The target is a putative BRT1 protein from Helotiales, possibly just one domain of it.

Target sequence: MTLNLRRILPRLSRHANHLATPSPATASPFLRLPGAGAQAVRNSSNASIILTKNAMPPVGPYSQAIKTPHAIYCSGQLPADAKGNLVQGTMGEKTRACIQALGAVLAEGGSSLEKIVKVQIFLTDMDDFTAMNQEYEKLITHSPARSCVAVKQLPKGANLEIECIALP

Starting minibinder: MKLTDEEIKILVNAFYRFSLEKGGEERKELIALARLLIEKFANDESEFSDEEIESIIDALERGAQ

Every structure and outcome here is a computational prediction, and nothing comes from an assay.

Let's begin with Y16N, in the binder's first helix, where the tyrosine lies against target A47, S48, I49 and I66. The variant scores below the starting design, so we keep the tyrosine. Of those partners, asparagine retains only I49, and the binder repositions, bringing its L60 against target L9. A small amide probably cannot cover the largely nonpolar patch that the ring spans.

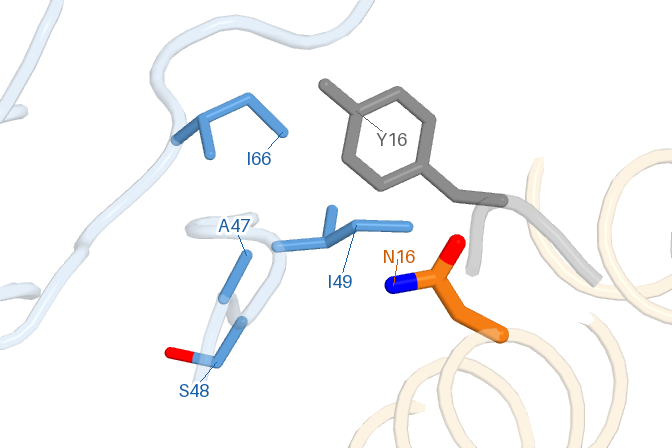
Y16N beside target A47, S48, I49 and I66, with the old side chain gray, the new one orange and target residues blue, as in all the close-ups. The close-ups each come from a single predicted structure, whose polar contacts are dashed; the text follows the consensus of the predictions, so the two can differ.

Two positions along comes F18W, replacing a phenylalanine that touches target V41. The ranking is about the same, and the starting design stays. Tryptophan meets target L5 instead, so one hydrophobic contact seems simply to stand in for another.

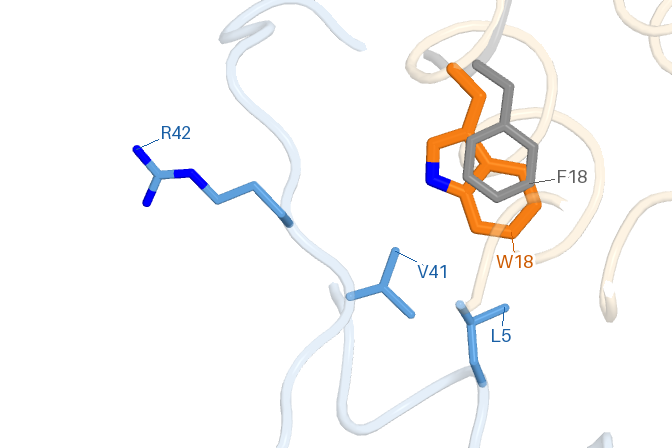
F18W with target L5, V41 and R42.

Now a pair, L11F+G63A. Binder L11, in the first helix, contacts target I8, while G63, in the third, has no lasting partner on the target. Together they are predicted to improve binding, and this becomes the best design so far. F11 only grazes target L12, and A63 makes no consistent contact. As the binder resettles, its M1 leaves target H15 and its D50 leaves target L19. These contacts do not explain the gain. Alanine generally favors a helix more than glycine does, and the new ring might steady the binder's fold, but we cannot credit either substitution alone.

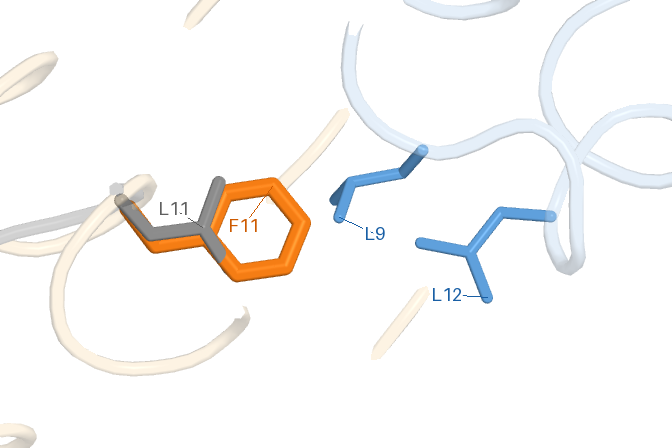
L11F with target L9 and L12, the old binder superimposed on the new pose.

On that background, consider N13L. This first-helix asparagine sits against target S48 and I49 and hydrogen-bonds to the backbone of I49. The variant ranks far lower and is dropped. No reliable placement of the binder emerges, so there are no new contacts to read. Leucine is similar in size, but its side chain cannot form hydrogen bonds, which suggests that the link to the target's strand is an anchor.

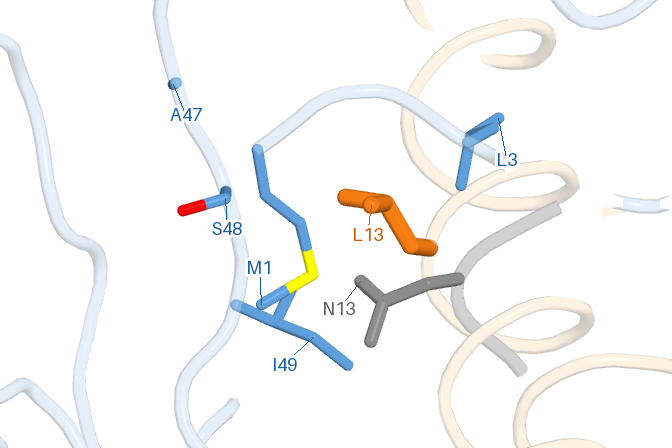
N13L with target M1, L3, A47, S48 and I49.

We return to binder position 18 with F18A. In the best design so far, this phenylalanine has no persistent target contact. Removing the ring leaves predicted binding essentially unchanged, and we keep F18. Alanine finds no partner either, though the binder moves: its K2 and E7 release target R11, its M1 trades target L12 for R6, and its I10 meets target A16 and N17. Since both tryptophan and alanine are tolerated, position 18 appears to contribute little.

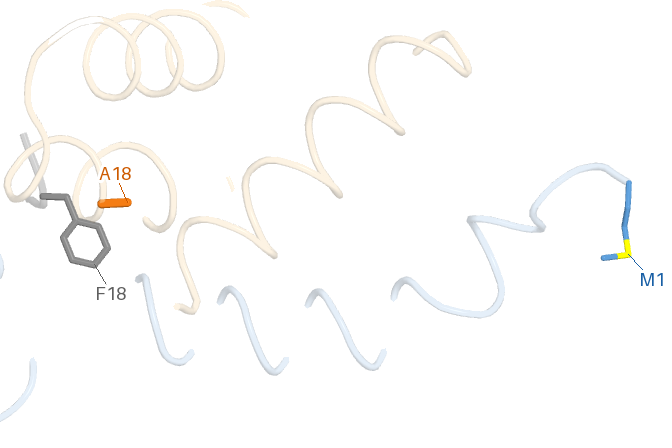
F18A with target M1.

Next is D5N, near the start of the first helix, where the aspartate forms a salt bridge with target K53. This is predicted to diminish binding, so D5 stays. With the binder somewhat displaced, asparagine still hydrogen-bonds to K53. The shape is nearly the same but the charge is gone, so attraction to the lysine is probably what aspartate adds.

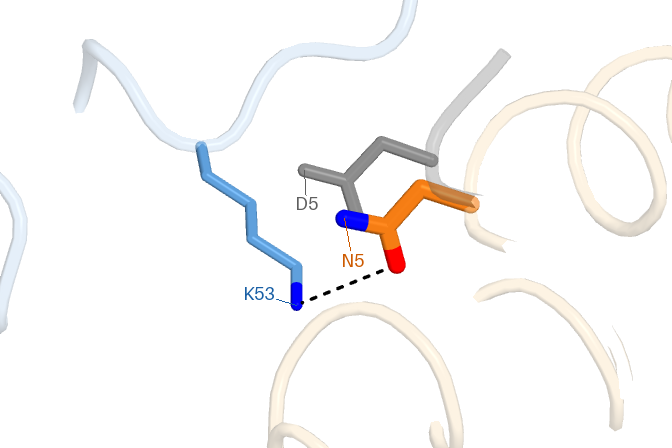
D5N with target K53.

Toward the other end of that helix, E21Y replaces a glutamate that touches target N43. It scores below the best design so far and is set aside. The tyrosine lies against target R42 instead, and the binder sits differently. A bulky ring may suit this polar loop poorly, though the contacts give no clear reason.

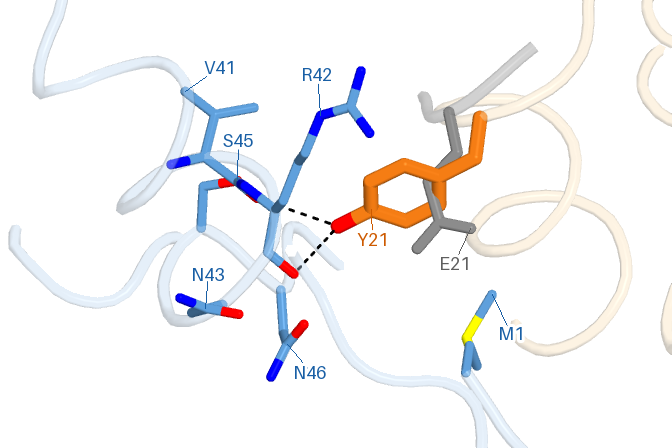
E21Y with target M1, V41, R42, N43, S45 and N46.

Moving to the binder's second helix, we have A42F, where the alanine touches only target P57. The variant ranks higher, and we carry it forward as the best design so far. Phenylalanine keeps P57 and also reaches target L51, T52, K53, P58 and Q64. In the adjusted pose, binder F41 gains a backbone hydrogen bond to K53, while binder I38 gives up P58. The ring probably fills space that a methyl group left empty, with leucine and proline offering good nonpolar surfaces for an aromatic side chain.

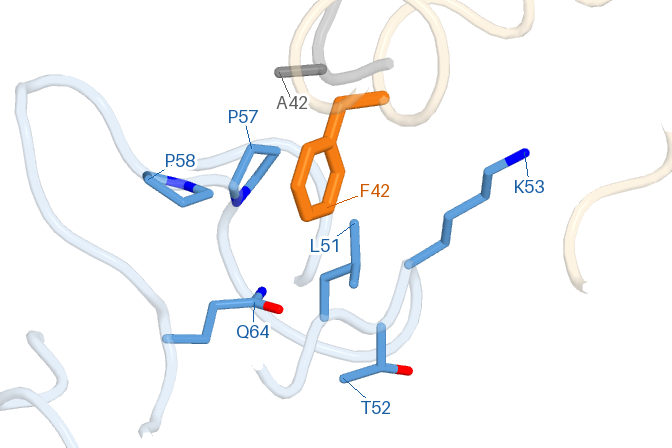
A42F with target L51, T52, K53, P57, P58 and Q64.

Now take E21Q+E61K. At this stage binder E21 just brushes target S45, and E61, in the third helix, has no regular contact. The pair scores level with the best design so far and is not kept. Q21 also brushes S45 and K61 finds no steady partner, while a change in seating separates binder I53 from target L12. Both charges may be too peripheral to matter much.

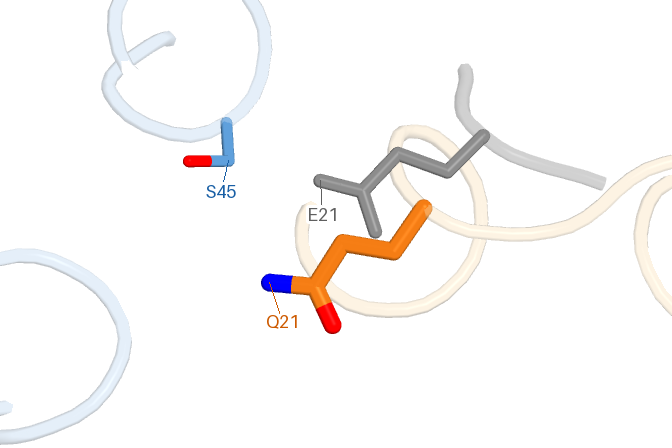
E21Q with target S45.

Another pair is E7K+E21D, both in the first helix. Binder E7 contacts target I8, and E21 lightly touches target S45. The combination is predicted to impair binding severely, and we discard it. The model cannot place this binder with confidence. Lysine might be repelled by target R11, which paired with E7 in the starting design, and aspartate is a poorer helix former than glutamate. Either substitution, or both, could be responsible.

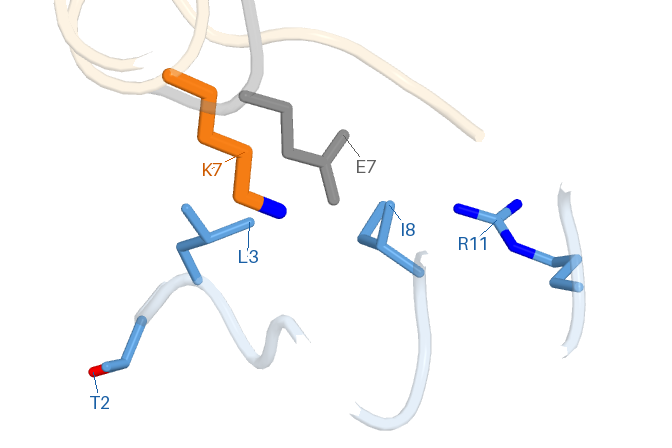
E7K with target T2, L3, I8 and R11, the variant overlaid on the earlier design's pose.

In E21K+F41Y, the glutamate that skims target S45 changes along with a second-helix phenylalanine. That residue rests against target L51, T52 and K53 and makes a backbone hydrogen bond to K53. The ranking hardly moves, so neither substitution is adopted. K21 makes fuller contact with S45. Y41 preserves the phenylalanine's interactions and adds a hydrogen bond to the backbone of K53, and binder D50 now touches and hydrogen-bonds to target H15. Extra hydrogen bonds need not pay, perhaps because they replace bonds to water.

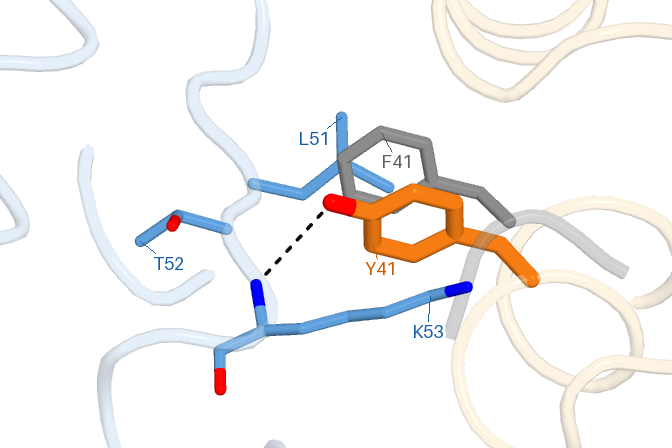
F41Y with target L51, T52 and K53.

Back in the first helix, L20F enlarges a leucine that lies against target S45. Predicted binding is much as before, and L20 remains. The ring meets the same serine, while a repositioning brings binder I38 against target I49. A small polar partner probably offers a larger hydrophobic side chain little more to bury.

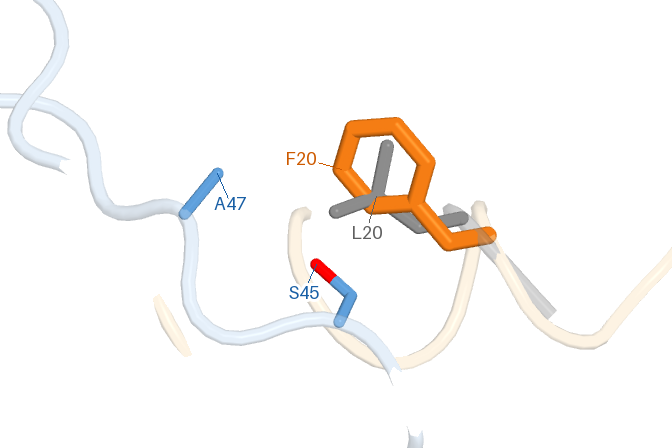
L20F with target S45 and A47, the old binder superimposed on the new pose.

Let's revisit binder position 16 with Y16I. The tyrosine still spans target A47, S48, I49 and I66. This variant scores far below the best design so far and is rejected. Like asparagine, isoleucine holds only I49. The binder moves, its V12 meeting target L51 and its F42 losing target K53. With a polar and a nonpolar replacement both falling short, the likely requirement is the reach and broad face of the ring.

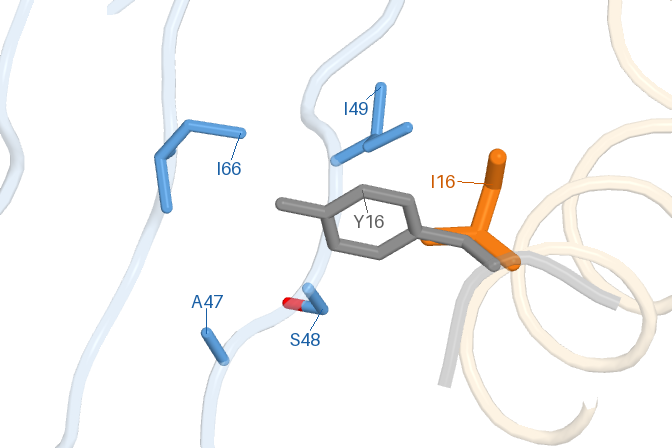
Y16I with target A47, S48, I49 and I66.

On the same helix comes V12R+R17E. Binder V12 makes slight contact with target I49, and R17 with target S45, N46 and A47. The pair ranks much lower and goes no further. The prediction yields no dependable arrangement of the complex. A long, charged arginine may crowd the hydrophobic strand, or the charge reversal at position 17 may be costly, and we cannot separate the two. Even lightly touching positions can apparently be sensitive.

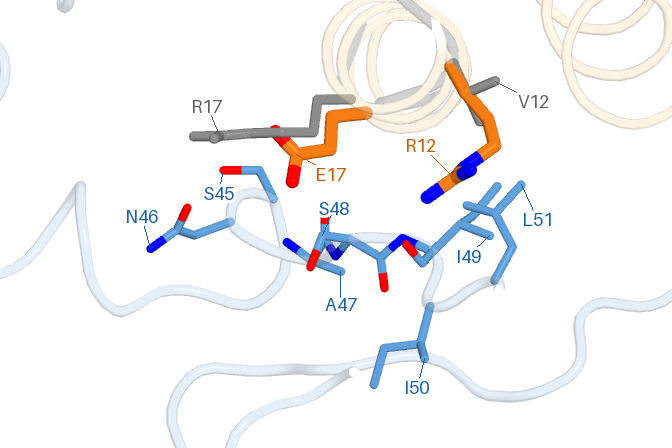
V12R+R17E with target S45, N46, A47, S48, I49, I50 and L51, the variant overlaid on the earlier design's pose.

With N13D, we again change the binder asparagine that contacts target S48 and I49 and hydrogen-bonds to the I49 backbone. The substitution is predicted to diminish binding sharply, so N13 stays. Aspartate keeps S48 and a hydrogen bond to that backbone, but otherwise loses its fit against I49. In the altered pose, binder V12 meets target L51 and binder I53 leaves target L12. Partly burying a charge is probably costly, and aspartate lacks the amide's hydrogen-bond donor. Together with leucine, this points to a need for a neutral, polar side chain.

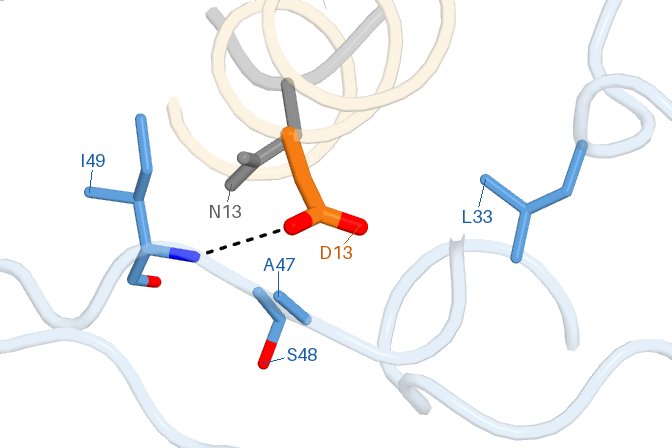
N13D with target L33, A47, S48 and I49.

Then there is F41H, at the binder phenylalanine that rests against target L51, T52 and K53, with its backbone hydrogen bond to K53. It scores far below the best design so far, and F41 is retained. Histidine keeps L51, K53 and the hydrogen bond but loses T52. The binder also slips, parting its M1 from target R11, its I38 from target L51 and its F42 from target Q64. Tyrosine was tolerated here, in combination with E21K, so histidine's smaller, more polar ring probably fills the site less well.

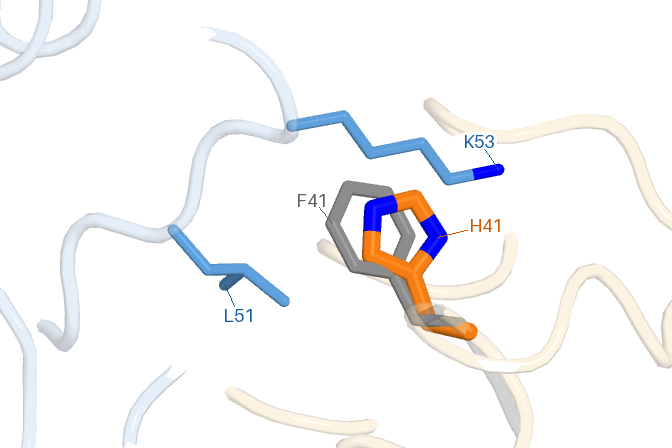
F41H with target L51 and K53, the old binder superimposed on the new pose.

The best design overall carries L11F+G63A+A42F. It ranks far higher than the starting design, and its interface is predicted with confidence.

Final sequence: MKLTDEEIKIFVNAFYRFSLEKGGEERKELIALARLLIEKFFNDESEFSDEEIESIIDALERAAQ

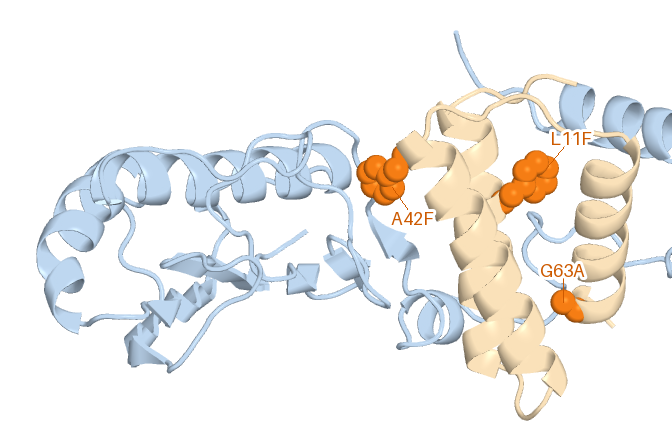
The whole final complex, with the target pale blue, the binder pale orange and the side chains that differ from the start as orange spheres.

So what does this target want? The predictions favor a binder that follows target A47 through K53 and reaches the prolines just beyond. At one end, they favor a broad aromatic side chain at binder position 16, covering target I49 and I66, and asparagine at 13, hydrogen-bonded to the I49 backbone. At the other, they favor phenylalanines at binder 41 and 42, meeting target L51, T52 and K53, with F42 extending to P57, P58 and Q64. An acidic residue at binder position 5 complements target K53. F11 and A63 are favored as a pair, for reasons that remain unclear, while binder positions 18 and 20 tolerate the replacements tried without gain.

The same predictions argue against smaller side chains at binder position 16, leucine or aspartate at 13, histidine at 41, loss of the charge at 5 and tyrosine at 21. They also disfavor E7K+E21D and V12R+R17E, although we do not know which member of each pair does the harm.